The target was nucleoside 2-deoxyribosyltransferase from Bacillota.

Target sequence: MIYIYNAGPLFSEADQKQRKLEGELLREIGKDHTDFFVANPIDLPLDQTGPLSSQIIFDTDNQHIQKANVFFFELATGDPGTMVELGMAIQRLINKEEIRLYPIFSDLRLIRNSASGIECPVGFNSFVTGSLTYHQIQTYPDFESAYQAFKRSLAASV

Starting minibinder sequence: MTDEERLALTQQVMGESTWYFILEKYGGPEAEEALAATKAKIEELRDRLVAAFPELAPHLDRYMPR

Predicted starting complex, target first:
């Protein structure tokens, strides 16, 4: 099964709209693949009538993170929850698991600095960028670029 | 079944299966009816998918309640 986890901040109205759009676009790819699942946390309704504990929220998302073999990460804002999720996926790579990561730095300041001949976003946390560089992971300036690279990877596997 | 219907059912069965394990772990005695209802829903959706797409069975069964 192609099992996608789409990670990124969900706090602002703009973030929520972007994460929903990302889920829709990823599910569109699933129309061409029989065994395809998108874990997009904002699209996964919790059948709860009361407040969720932080433990239940963690365990719910962690169930998907442990099963996913494809990850999308919006990293530009440095969201702490997204950084923990990235670290969990990096540990799976250290353990030699066959997973694919699509890290996104959708901040124009980061993109401009990269265009000046710097391989990683300047001024971003070095442990985060180092974990990606160590594993030779391609980074992307926006979701569209990562999405197209993912689509190309599926077409090449046919 | 259309590709859109297959995708929607797959999304639903996988989401419900994750919710089942959360209810099982955190729901306590009060969740017993909800657990049974969720499991029955998952089995119904899984059976509809596998009837149309038998190749899905080994991929879905990894994630299903026992």
């Amino acid at each position: 099964m192609i099992y996608i986890y789409n990670a990124g901040p969900l706090f602002s109205e703009a973030d929520q709209k972007q994460r929903k759009l990302e889920g829709e676009l990823l599910r569109e790819i699933g129309k061409d693949h029989t065994d395809f699942f998108v874990a997009n946390p904002i699209d996964l309704p919790l059948d709860q009538t009361g407040p969720l504990s932080s433990q239940i929220i963690f365990d719910t998302d962690n169930q998907h993170i442990q099963k996913a073999n494809v990850f999308f990460f919006e990293l530009a804002t440095g969201d702490p929850g997204t950084m923990v999720e990235l670290g969990m996926a990096i540990q799976r790579l250290i353990n030699k698991e066959e997973i694919r990561l699509y890290p996104i730095f959708s901040d124009l300041r980061l993109i401009r600095n990269s265009a000046s001949g710097i391989e990683c976003p300047v001024g971003f946390n070095s442990f985060v960028t180092g974990s990606l560089t160590y594993h030779q992971i391609q980074t992307y300036p926006d979701f569209e670029s990562a999405y197209q690279a993912f689509k190309r990877s599926l077409a090449a596997s046919v | 079944m259309t590709d859109e219907e297959r995708l929607a059912l797959t999304q639903q069965v996988m989401g419900e299966s994750t919710w089942y394990f959360i209810l099982e772990k955190y729901g306590g005695p009060e969740a017993e009816e909800a657990l049974a209802a969720t499991k029955a829903k998952i089995e119904e959706l899984r059976d509809r998918l596998v009837a149309a797409f038998p190749e899905l069975a080994p991929h879905l069964d990894r994630y299903m309640p026992r």

Every structure and effect described here was computed, not measured, with each outcome judged at the predicted interface.

We begin with G15Y/T18I/W19R, which, placed in the starting binder, seemed favorable to predicted binding. Glycine 15, in the first helix, had only grazed the target's F37. Tyrosine lay against the target's F37, A39, L44, P45 and H64, and hydrogen bonded to the backbone at V38 and N40. I18 kept threonine's contacts with the target's Q63 and H64 and reached K67, while R19 traded tryptophan's packing on the target's D47 and Q48 for a salt bridge to D47. Filling the space over the glycine plausibly helped, though the replacements share the credit. This mutant became the parent sequence.

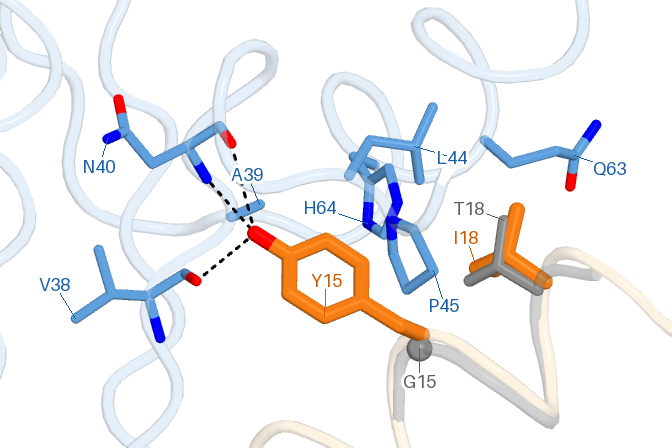
G15Y and T18I near the target's V38, N40, L44, P45 and H64, with old side chains gray, new ones orange and target residues blue. Here and below, any dashes link polar atoms that lie close in one sampled model; the text counts only contacts that most of the models share.

Under F21M/Y26W/L60N, the modelled interface became far weaker. The mutant could not be placed reliably, so we have only the old contacts to go on. F21 had rested on the target's Q63, and L60 had scarcely reached its M1. Y26 had lain across the target's Q55, I56 and D59, hydrogen bonding to D59, and the bulkier tryptophan may not have reproduced that fit. The parent sequence stayed.

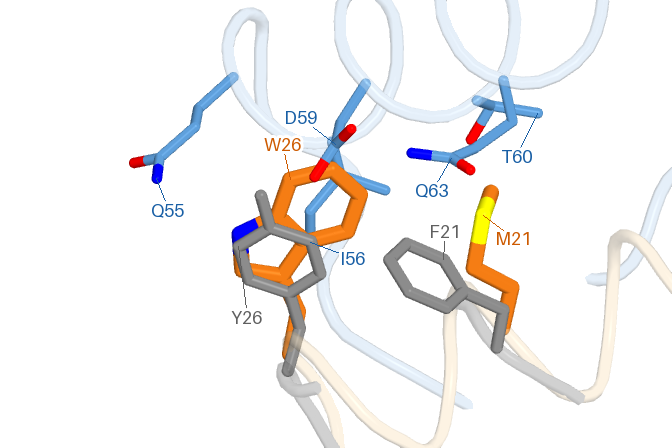
Y26W and F21M, overlaid on the parent's pose, beside the target's Q55, I56, D59 and Q63.

In the R6K/L7E/I18M mutant, the predicted interaction was greatly weakened. No trustworthy bound structure emerged, and the replacements were dropped. Consider what R6 had been doing: hydrogen bonding to the target's backbone at G30, K31 and H33, at the end of a helix. Arginine's broad guanidinium group suits such a cluster, while lysine offers the same charge on a single amine. Glutamate also put a charge where L7 had covered the target's R27 and G30, and methionine altered the contact at its Q63, H64 and K67.

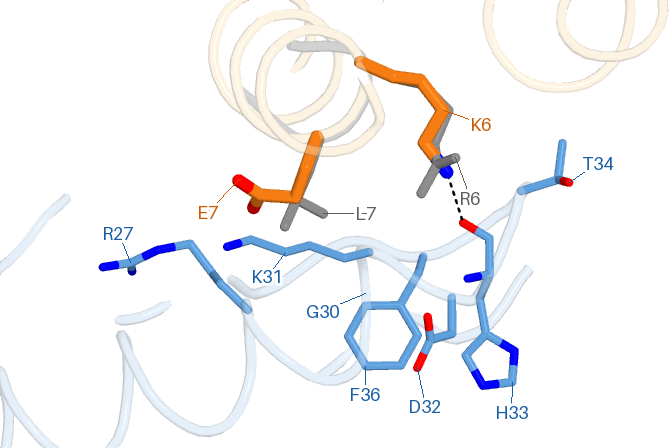
R6K and L7E beside the target's R27, G30, K31, H33 and T34.

As a result of F53Y/H59S, predicted affinity increased. Y53, in a binder loop, leaned on the target's T34 just as phenylalanine had. In the third helix, serine kept histidine's hydrogen bond to the target's D35 without the accompanying packing. A small hydroxyl suits an aspartate partner, but these contacts do not really explain the gain. Both replacements joined the parent sequence.

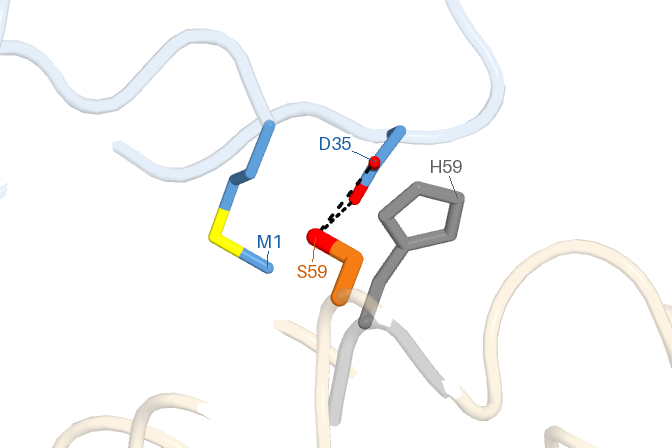
H59S beside the target's M1 and D35.

Per the model, R6K/R19I/K25H probably lowered affinity a great deal. The binding pose was uncertain, and the mutant was set aside. R19 by now only brushed the target's D47, so the likelier losses were R6's backbone bonds and K25's salt bridge to the target's D59. Histidine, shorter and mostly neutral, would be a poor stand-in for that lysine.

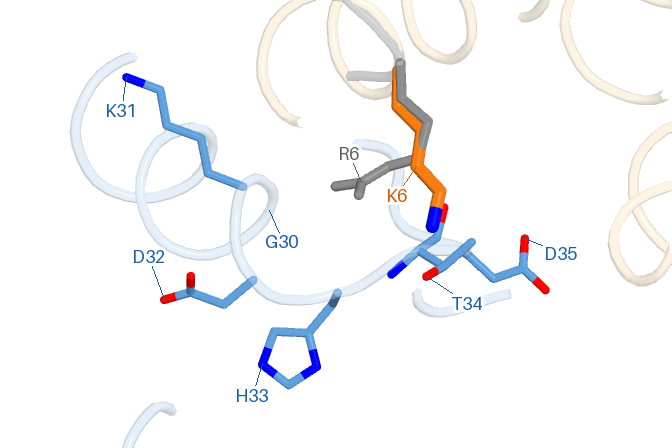
R6K, overlaid on the parent's pose, beside the target's G30 through D35.

When Y15L/I22N was introduced into the parent sequence, predicted binding was weakened. Leucine still touched the target's F37 and L44, but lost P45, H64 and the backbone hydrogen bonds. Asparagine exchanged I22's packing against the target's D59 and T60 for hydrogen bonds to T60 and Q63. The binder's Q11 and F21 also lost packing, so the new polar bonds apparently did not pay for a looser fit. Neither replacement was kept.

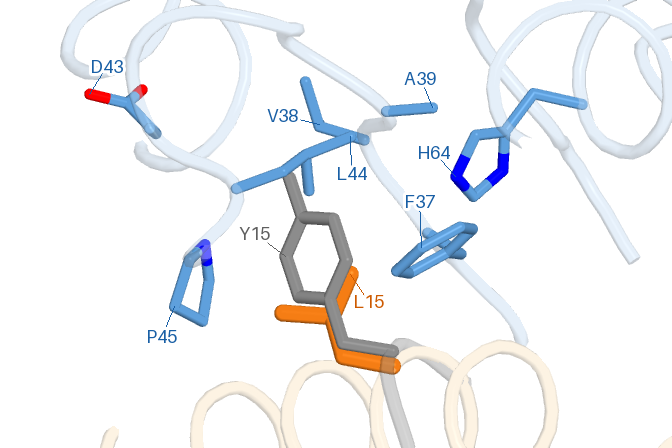
Y15L among the target's F37, V38, L44, P45 and H64.

It seemed that Q11E/M14R/Y15Q was highly unfavorable to predicted binding. The model found no convincing placement, and the parent sequence stood. All of these binder positions had met the target's F37. Q11 had also hydrogen bonded to the target's V38 backbone, and M14 had covered its M1 and Y3. Glutamate lacks glutamine's amide donor, and putting charged or polar groups over this largely nonpolar patch was presumably costly.

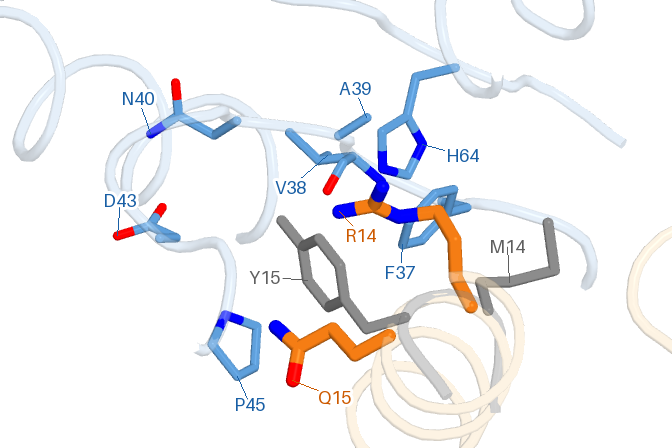
Y15Q and M14R, overlaid on the parent's pose, near the target's F37, V38, N40, P45 and H64.

Under L7D/Y15Q/I18F, the computed interface became much weaker. With no dependable pose, the cause is a matter of inference. Aspartate removed leucine's nonpolar cover from the target's R27 and G30, glutamine removed the ring at binder position 15, and phenylalanine may have crowded the spot where I18 met the target's T60, Q63 and H64. None was carried forward.

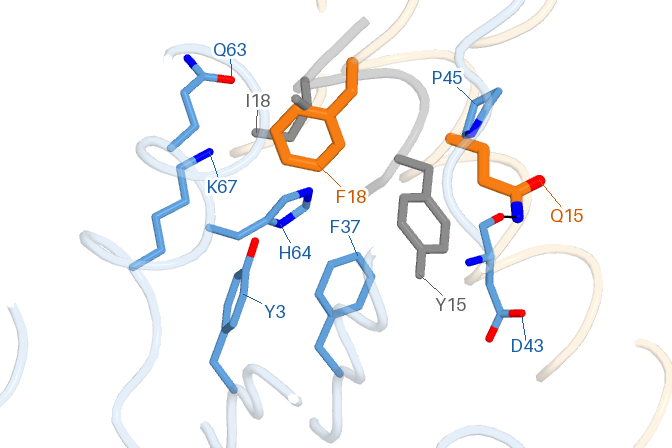
Y15Q and I18F near the target's F37, P45, Q63, H64 and K67.

In the F21S/L23A mutant, the predicted interaction was essentially preserved. Serine hydrogen bonded to the target's Q63, where the ring had rested, and alanine let go of the target's T49. Elsewhere, the binder's S59 picked up the target's M1. So neither large side chain appeared essential, although gains and losses may have cancelled. The parent sequence was retained.

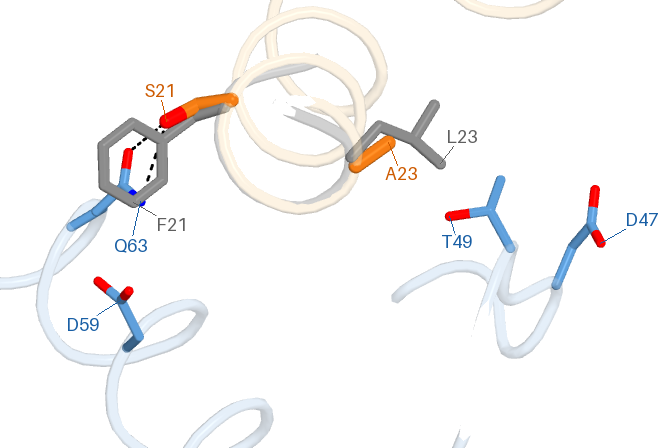
F21S and L23A near the target's D47, T49, D59 and Q63.

As a result of Q11H/M14F/E55M, predicted affinity fell sharply. Yet the contacts changed little. H11 kept the bond to the target's V38 backbone but lost packing on that residue, F14 met the target's M1, Y3 and F37 as methionine had, and position 55 stayed marginal. The binder's Y15 lost its bond to the target's N40 backbone, while S59 gained M1. Rigid rings may have disturbed a close fit, but the contacts hardly account for so large a drop. The mutant was discarded.

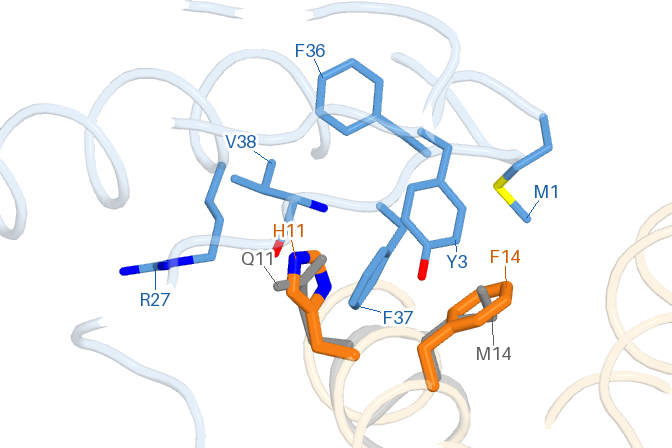
Q11H and M14F beside the target's M1, Y3, R27, F37 and V38.

Per the model, Y15F/I22M/K25R probably reduced affinity. Phenylalanine kept all of tyrosine's packing but made no bonds to the target's V38 and N40 backbone. Meanwhile, M22 retained the target's D59 and T60 and added I56, and R25 kept the salt bridge to D59. That makes the missing hydroxyl the leading suspect, although it was not tested alone. The parent sequence was unchanged.

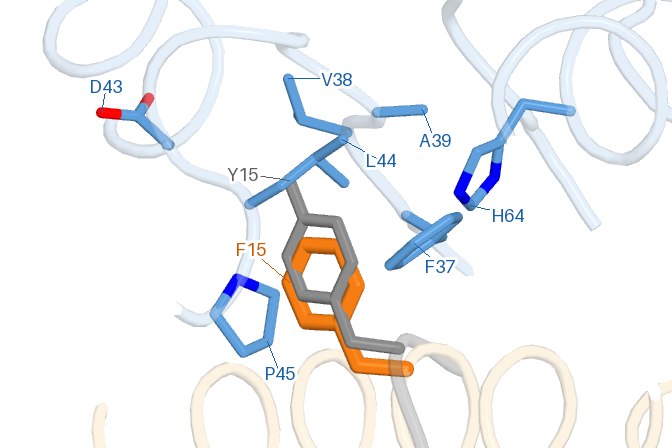
Y15F among the target's F37, V38, L44, P45 and H64.

When I22H/Y63E was introduced, modelled binding was severely weakened. Histidine left the target's D59 for T49 and I56, and hydrogen bonded to T60. In the third helix, glutamate formed a salt bridge with the target's K67 but abandoned M1 and Y3, which tyrosine had covered. The binder's Q11 and Y15 lost some packing too. Again, new polar bonds seemed a poor trade for close nonpolar contact, and the mutant went no further.

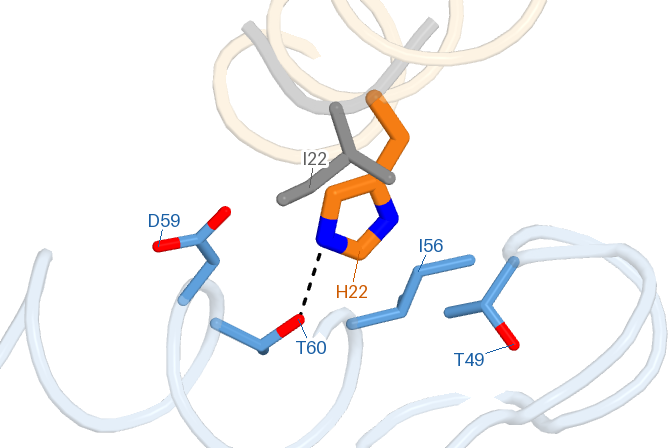
I22H beside the target's T49, I56, D59 and T60.

R6S/L23F/S59I, placed in the parent sequence, seemed strongly unfavorable to predicted binding. Its position on the target was left unresolved, and it was not adopted. Serine was probably too short to span the target's backbone from G30 to T34 as R6 had. Isoleucine could not supply S59's hydrogen bond to the target's D35, and phenylalanine added bulk near its T49.

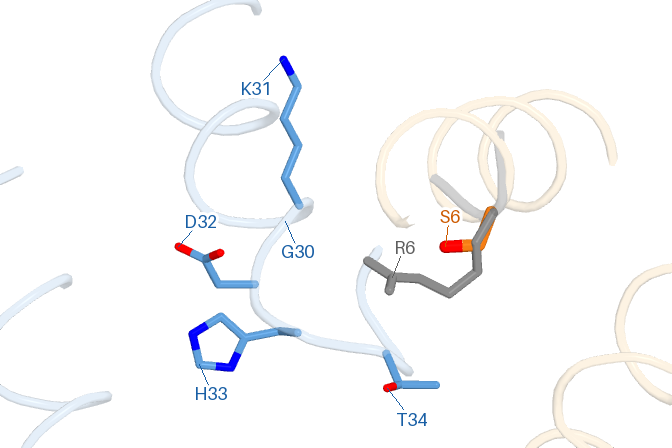
R6S, overlaid on the parent's pose, beside the target's G30 through T34.

Under R6S/Y26H, the predicted interface became far weaker. Here too the model settled on no credible complex. These positions lie near opposite ends of the binder's first helix, so the mutant may have loosened both at once, giving up arginine's backbone bonds and shrinking the ring that had met the target's Q55, I56 and D59. The parent sequence remained.

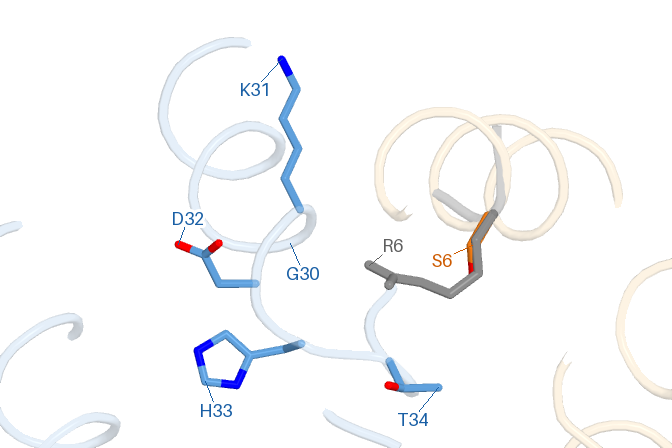
R6S, superimposed on the parent's pose, near the target's G30, K31, H33 and T34.

In the I22L/S59N mutant, the computed interaction was greatly weakened. Leucine held the target's T60 but lost D59, and the binder's Y15 slipped off the target's H64. Asparagine kept the hydrogen bond to the target's D35 and added packing there and at M1. Isoleucine's branching may matter, but such modest changes explain the size of the loss poorly. Both replacements were left behind.

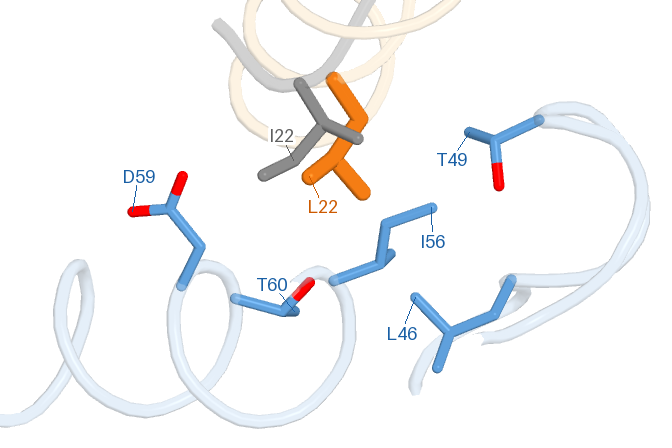
I22L near the target's L46, T49, I56, D59 and T60.

As a result of T10E/Y15L, predicted affinity dropped steeply. No reliable pose was found, and the parent sequence was kept. Leucine had already shown a shorter reach than Y15. Now it came with a larger, charged residue where T10 had sat just at the edge of the target's M1, F36 and F37, a nonpolar setting that may have deepened the loss.

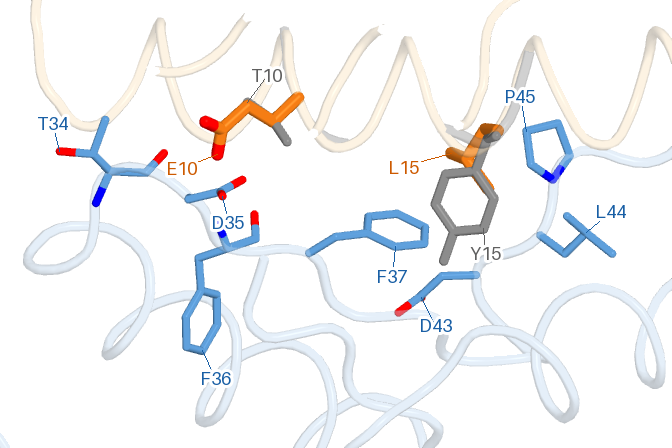
Y15L and T10E, overlaid on the parent's pose, near the target's F36, F37, L44 and P45.

Per the model, R6L/Y63F probably lowered affinity drastically. This mutant also lacked a believable bound structure and was not kept. Phenylalanine preserved the ring that had met the target's M1, Y3 and K67, whereas leucine's side chain could make none of R6's hydrogen bonds. That points toward the arginine, without excluding a role for the Y63 hydroxyl.

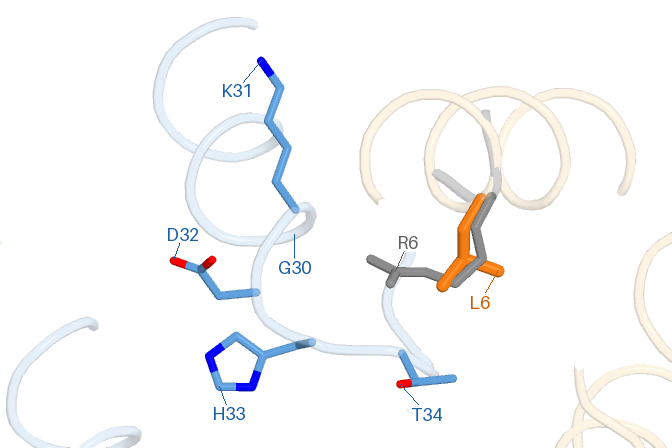
R6L, overlaid on the parent's pose, beside the target's G30 through T34.

The best design overall therefore carried G15Y/T18I/W19R/F53Y/H59S. It was predicted to bind far better than the starting binder, with a confidently modelled interface.

Final sequence: MTDEERLALTQQVMYESIRYFILEKYGGPEAEEALAATKAKIEELRDRLVAAYPELAPSLDRYMPR

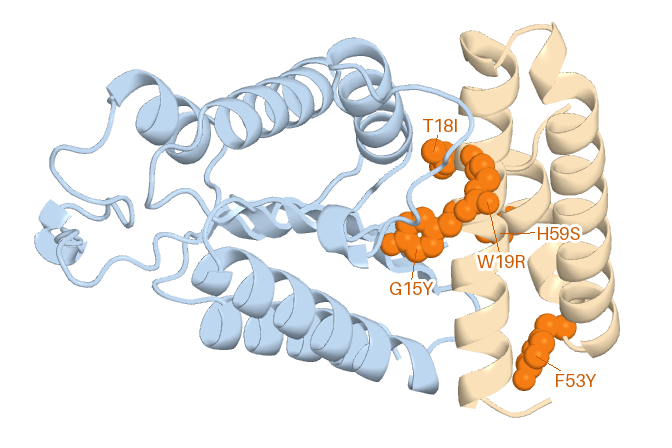
The whole final complex, with the target pale blue, the binder pale orange and side chains that differ from the start as orange spheres.

So what did this target want? With the caution that replacements always came in groups, the predictions favored a long first helix held at its middle and both ends. In the middle, they favored tyrosine at binder position 15, with its ring against the target's F37, L44, P45 and H64 and its hydroxyl presumably bonding to the backbone. Around it sat a neutral amide at 11, a flexible nonpolar chain at 14, and isoleucines at 18 and 22.

At one end, the predictions favored arginine at 6 for the target's backbone from G30 to T34, with leucine beside it at 7. Every mutant that replaced that arginine lost its reliable pose. At the other end, they favored a positive charge at 25 and tyrosine at 26, both facing the target's D59. The third helix contributed a small hydrogen bond donor at 59, for the target's D35, and an aromatic ring at 63, over its M1 and Y3. Binder positions 21 and 23 looked more forgiving.

The predictions argued against putting charges near the target's F37, adding rings at binder positions 11, 14 or 18, and trading snug nonpolar contact for an extra hydrogen bond or salt bridge.